Q: The target is the putative acetyltransferase yjbC from Capnocytophaga canimorsus: MTLQWQNILDTEDLYFSQIWQIYQEAFPVTEKRNLQQQKRILKNQNYNLSAIFSSGTIAGLIGWWDFPSLRFIEHIAIAEKFRGGGLGSQFLNEFIEQNNKPILLEVEKPEDEISVRRIEFYKRLGFHLNIVDYLQPPYQKEQEPLPLFVMTYPKASSQQQIDVFVENHHQEIYFD

The starting minibinder is: DDDEDRAIEEDEELLAALLQILMRVMNNSSRGGGSFSRTDFYDTDDEDIIEAILEIIEQILERMARRASMRQQRE

Structure prediction before any mutation:
């Protein structure tokens, strides 16, 4: 069964409050926008917040960027009550198949079993783990940058290629 | 060089964490936690996780070797 996708264009969308609750529950404060920041970023034409439906009920979200040469997945989450059914792989496979542009995403370093299983999940879908020096800028000014690794699809990327992504896109993504 | 020393220490700590995860998964003949939490981002048997861990360890070791080589060149 193919998932239904709907873009959320602003905070007044019928589904925004449900999506926002999933977003708030899925990510730590240090790894997400506050409401005002999210309202501003929704105005950026390169940014997309997509709701994913399963049988007419919101099952998840993806916050992502559609740049000319790549797609960046900033946030992806499945609503708690839909977890454990393989929906995450279906969700990401449908995203991959939307076009031929390569994909970049950030992952926590594999310091616990959950982080390892997340990396394995992406590896099974054809993503490559790049052991690079990478810092996610903080979403709030008083927080420290977060050291992460980067996974890319369909090919591995060098430190130099990741540095180009940072140079070209971090300002737009993290410094609205 | 404080930045270099911290980067090496971080790689060593990550390697140690991965080895602990590997040992637990390889020795997990006992009862697991069961169904307390599930995530849609993994449904992977232990053999696939072991392979992933070993691959990640190899990548980290390659980076540690590269850093050691570059440090020696500056000395």
């Amino acid at each position: 069964m193919t998932l239904q996708w709907q873009n959320i264009l602003d905070t007044e969308d019928l589904y925004f409050s449900q999506i926002w609750q999933i977003y708030q529950e899925a990510f730590p404060v240090t790894e997400k926008r506050n409401l005002q920041q999210q309202k501003r970023i929704l105005k950026n034409q390169n940014y997309n917040l997509s709701a994913i439906f399963s049988s007419g009920t919101i099952a998840g979200l993806i916050g992502w960027w559609d740049f000319p040469s790549l797609r960046f997945i900033e946030h992806i989450a499945i609503a708690e009550k839909f977890r454990g059914g393989g929906l995450g792989s279906q969700f990401l496979n449908e995203f991959i198949e939307q076009n031929n542009k390569p994909i970049l995403l950030e992952v926590e370093k594999p310091e616990d079993e959950i982080s390892v299983r997340r990396i394995e999940f992406y590896k099974r879908l054809g993503f490559h783990l790049n052991i690079v020096d990478y810092l996610q800028p903080p979403y709030q000014k008083e927080q420290e940058p977060l050291p992460l690794f980067v996974m890319t699809y369909p090919k591995a990327s060098s430190q130099q290629q990741i540095d180009v992504f940072v140079e070209n896109h971090h300002q737009e993504i993290y410094f609205d | 060089d404080d930045d270099e020393d911290r980067a090496i220490e971080e790689d060593e700590e990550l390697l140690a964490a991965l080895l602990q995860i590997l040992m637990r998964v390889m020795n997990n003949s006992s009862r697991g936690g069961g169904s307390f939490s599930r995530t849609d981002f993994y449904d992977t048997d232990d053999e696939d996780i072991i392979e992933a861990i070993l691959e990640i360890i190899e990548q980290i070791l390659e980076r540690m070797a590269r850093r050691a080589s570059m440090r020696q060149q500056r000395e």

A: All structures and outcomes here are computational predictions, not measurements.

Q: What do the binder mutations D11L, Y42F and I49T do?

A: Predicted binding is improved, and this becomes the running best. In helix 2, T49 adds a hydroxyl and hydrogen-bonds to target R117 and E120, where isoleucine only packed. Loop residue F42 keeps target F121 but trades R117 for R118, while L11 in helix 1 grazes target I131. Binder T44 loses a backbone hydrogen bond to R117. Threonine plausibly suits its charged neighbors, though no mutation is tested alone.

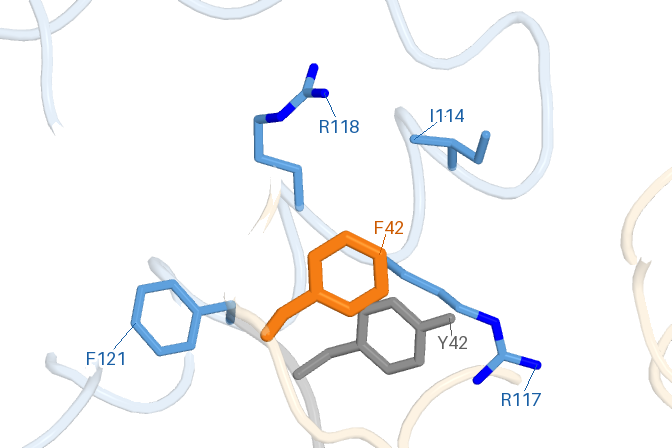
Y42F near target R117, R118 and F121, with the old side chain gray, the new one orange and target residues blue. Dashes in these pictures mark polar contacts in a single prediction; only those that persist from model to model count as bonds in the text.

Q: What about L14F, D48V and Q59V?

A: Computed binding drops sharply, with no reliable placement of the binder. In helix 1, L14 lay against target P110, E111 and F149, where a ring may not fit. In helix 2, valines cannot reproduce D48's salt bridge to target R124 or Q59's hydrogen bond to the target's L129 backbone.

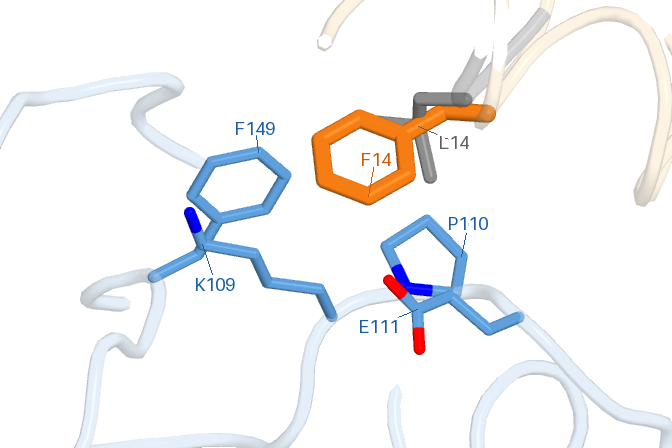
L14F beside target P110, E111 and F149.

Q: And F36Y, T39S and D40E, in the binder's loop?

A: Predicted binding is essentially unchanged, so they are not kept. The longer E40 moves its salt bridge from target R118 to R83, perhaps an even trade. S39 skims R83 as threonine did, and Y36 gives up contact with target R117.

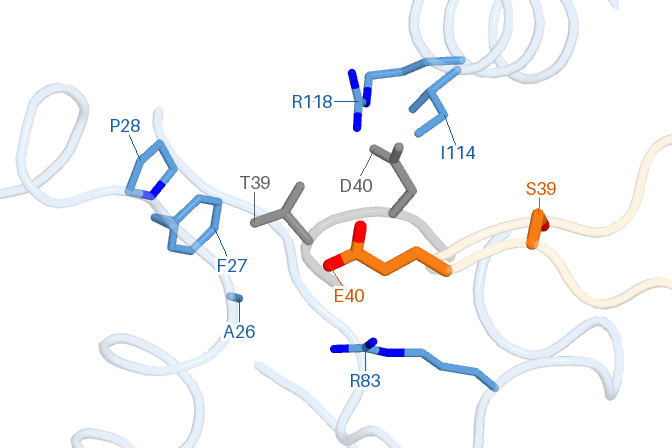
D40E and T39S near target R83 and R118.

Q: How does the trial with R38N, F41G and R63T go?

A: Computed binding goes up, and these mutations join the running best. In helix 2, T63 settles against target I131, which arginine only brushed; a short, partly nonpolar side chain may suit it better. In the loop, position 38 makes no lasting contact either way, and G41 abandons phenylalanine's packing with target I76, I78, G88 and F121. Glycine might relax the loop, but the contacts do not explain that trade.

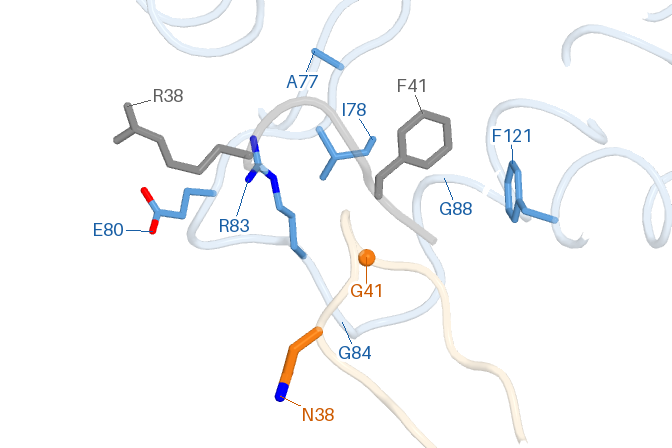
F41G and R38N near target I78, R83, G84 and F121.

Q: What follows from D48E, I56K and R67K in helix 2?

A: They are expected to hurt badly, and the model finds no dependable pose. K56 puts a charge where isoleucine met the target's hydrophobic I119 and L129, a likely cause. The other swaps preserve charge, next to target E120 and D133 respectively.

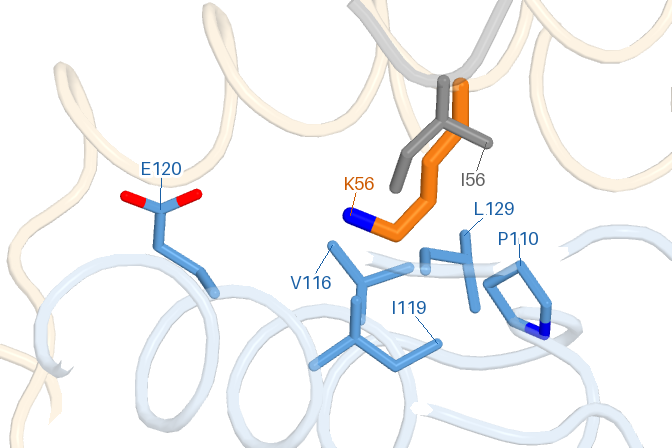
I56K among target V116, I119 and L129.

Q: What about L11F, F36L and R67I?

A: Computed binding holds level, so the running best stays. Binder F11 rests more fully on target I131, and L36 touches target E113 as well as R117. Binder I67 forfeits the salt bridge to target D133, so gains and losses may cancel.

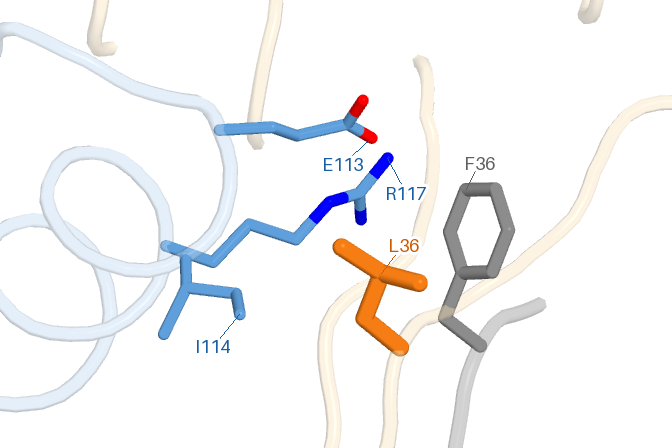
F36L near target E113 and R117, with the old binder overlaid on the new pose.

Q: And F36Q, G41L and E55D?

A: Predicted binding is about the same, and none is retained. Binder Q36 lets go of target R117, while L41 reaches target I78. In helix 2, the shorter D55 loses glutamate's salt bridge to target K123.

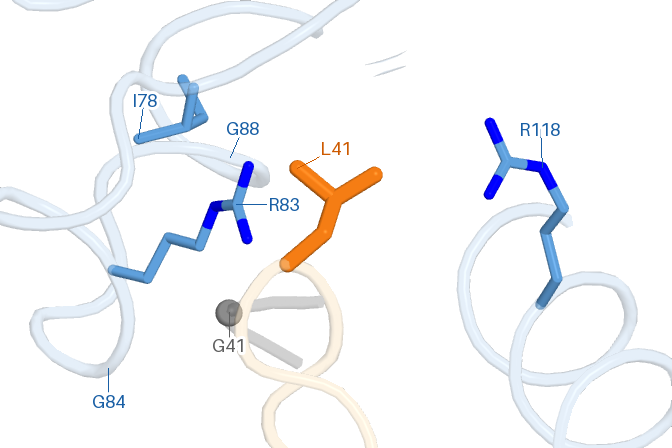
G41L near target I78, R83 and G84.

Q: How do A17Y, F36Q and Q59Y fare?

A: Predicted binding is reduced. Y17 in helix 1 leans on target E111, and binder Q36 only brushes target R117. Binder Y59 shifts the hydrogen bond from the target's L129 backbone to that of I131 and lies against I131, which binder T63 no longer does. F36Q appeared in a neutral trial, so the tyrosines are likelier causes.

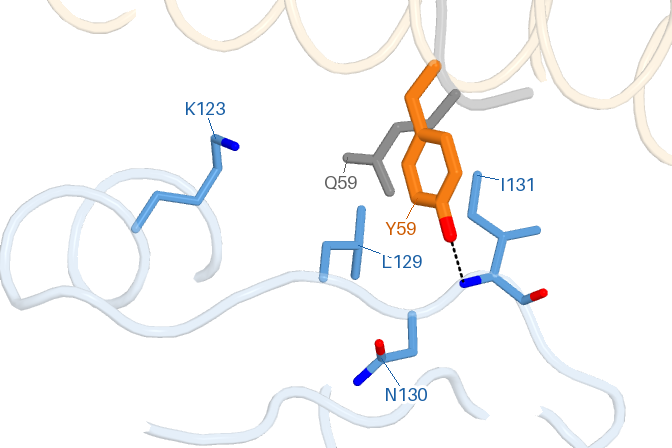
Q59Y beside target L129 and I131.

Q: What happens with F36L, D40Q and E55Y?

A: Computed binding stays roughly level, and the running best stands. Binder Q40 replaces the salt bridge to target R118 with a hydrogen bond and also meets target F27, A77 and the I78 backbone. L36 still touches target R117. Binder Y55 loses the salt bridge to target K123 but hydrogen-bonds to the L129 backbone, while binder Q59 stops doing so.

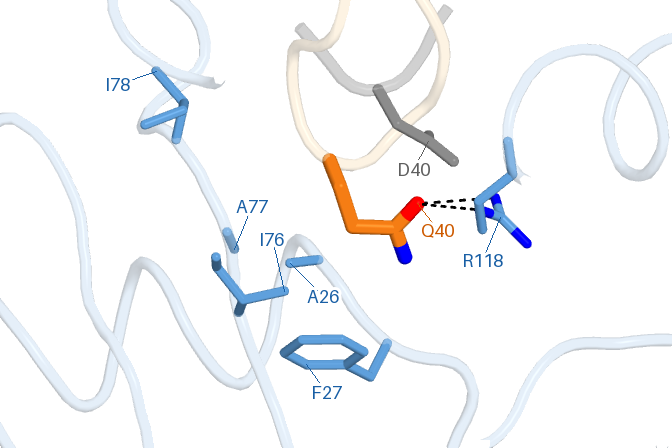
D40Q near target F27, I78 and R118, with the old binder overlaid on the new pose.

Q: What about V25N, F36R and I53W?

A: The combination is computed to be strongly unfavorable. N25 in helix 1 remains peripheral, and binder R36 leaves target R117, possibly repelled. In helix 2, W53 still meets target V116, but its bulk may disturb its neighbors: binder T49 loses R117, and T44 loses target E120.

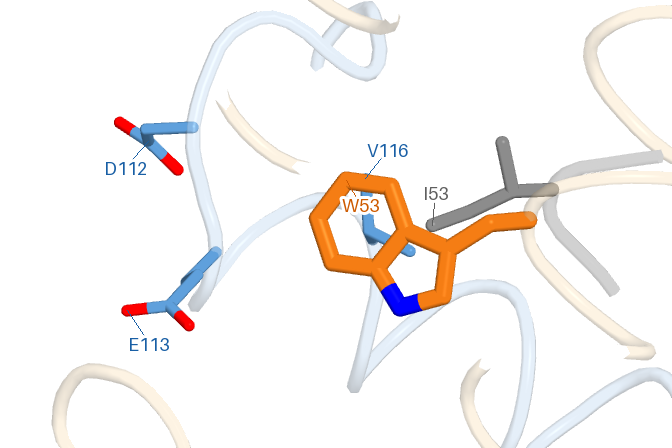
I53W beside target E113 and V116.

Q: And D46F, D48E and I60R in helix 2?

A: By the model, this design is far less likely to bind, and its position is uncertain. F46 cannot keep aspartate's salt bridge to target R117, and R60 brings charge near the target's nonpolar I131. D48E again accompanies a large drop, but never appears alone.

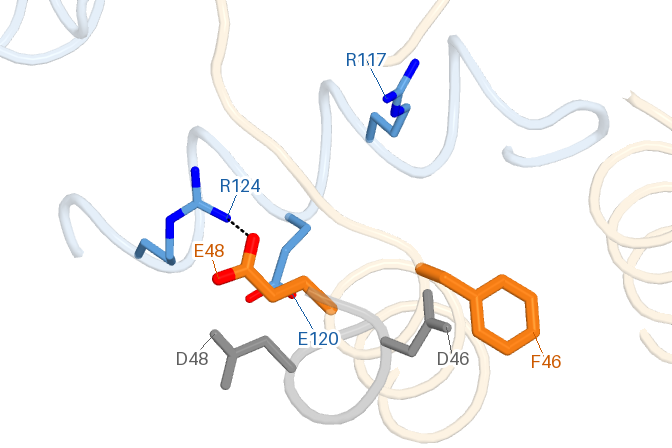
D48E and D46F near target R117, E120 and R124.

Q: What do L14Y, L18F and D48N do?

A: Predicted binding is greatly reduced. In helix 1, Y14 keeps leucine's partners and adds target K109, but F18 loses target P110. Binder E13 now sits close to the like-charged target E111, suggesting that the rings displace the helix. Binder N48 removes a like-charge pairing with target E120 without rescuing the design.

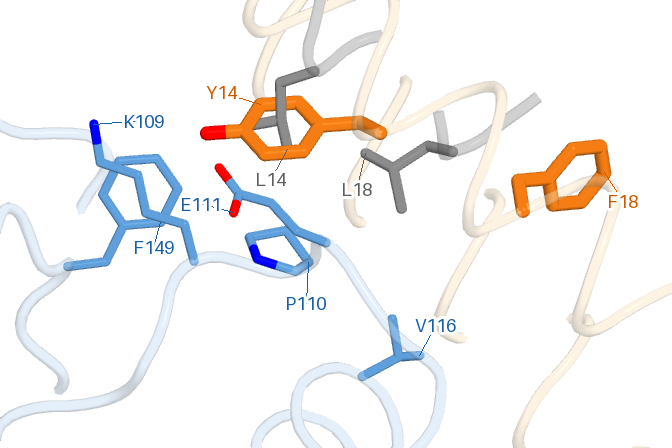
L14Y and L18F near target P110, E111 and F149.

Q: How about L14I, L18Y and I56L?

A: Computed binding goes down steeply. Binder I14 loses target E111, and L56 loses target L129, although Y18 keeps target P110 and adds V116. Side-chain shape, beyond hydrophobicity, seems to matter here.

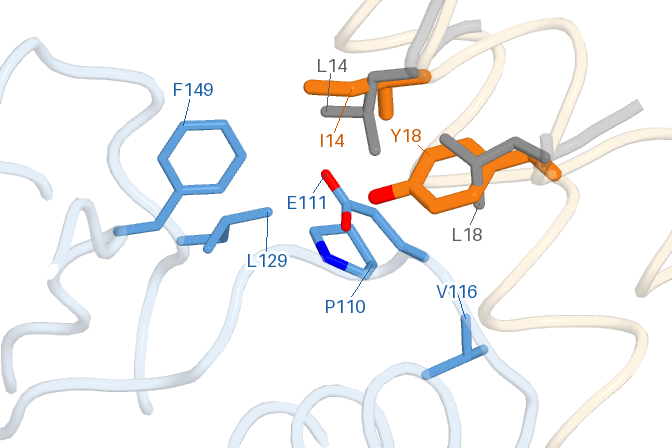
L14I and L18Y near target P110, V116 and F149.

Q: And L14A, L18W and E55D?

A: These are expected to hurt greatly, leaving no trustworthy pose. Alanine probably underfills the space by target F149, while tryptophan may crowd target P110. E55D was tolerated earlier, which points toward the helix 1 pair.

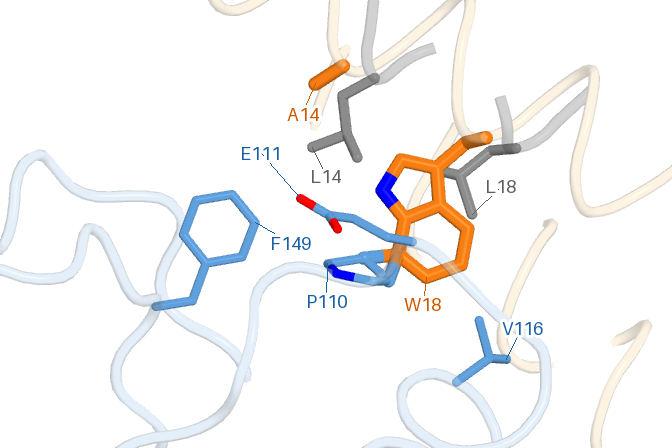
L18W and L14A near target P110 and F149.

Q: What comes of I21R, D43E and D46Q?

A: Predicted binding falls heavily, and the binder shifts. In helix 1, R21 only skims target E113, where isoleucine lay against D112 and E113. Binder E43 loses a backbone hydrogen bond to target R124, and Q46 loses the salt bridge to target R117. The loop's D40 and F42 also part from target R118 and F121, respectively.

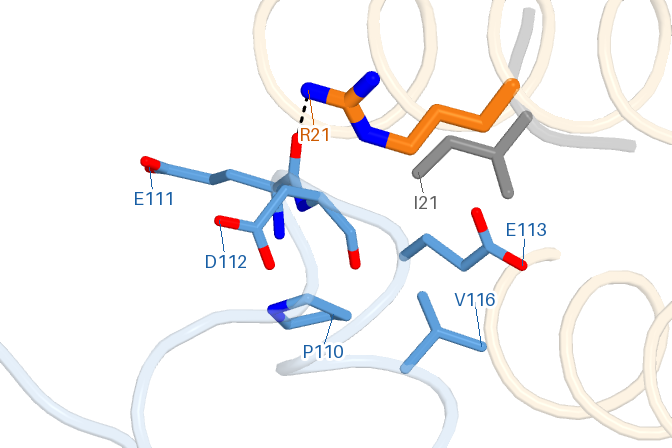
I21R beside target D112 and E113.

Q: Which design is best overall?

A: The one carrying D11L, R38N, F41G, Y42F, I49T and R63T has improved predicted binding over the start and a confidently modelled interface: DDDEDRAIEELEELLAALLQILMRVMNNSSRGGGSFSNTDGFDTDDEDTIEAILEIIEQILETMARRASMRQQRE

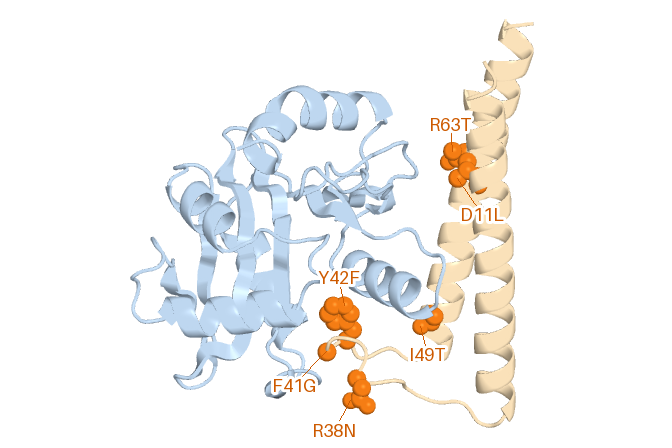
The final complex, with the target pale blue, the binder pale orange and the changed side chains as orange spheres.

Q: What does this target want from a binder?

A: The predictions favor medium-sized aliphatic side chains: binder L14 and L18 at target P110, I21 at D112 and E113, I53 at V116, and I56 at I119 and L129. Along the target's charged helix, they favor binder D46 pairing with R117, T49 hydrogen-bonding to R117 and E120, and a ring at 42 against F121. A compact T63 appears to suit target I131.

Binder positions 36, 40 and 55 tolerate several side chains, and extra contacts there bring no predicted gain. The predictions disfavor reshaping binder 14 or 18, enlarging 53, placing charge at 21 or 56, and replacing D46, D48 or Q59. Because mutations always came in groups, each single-position preference remains an inference.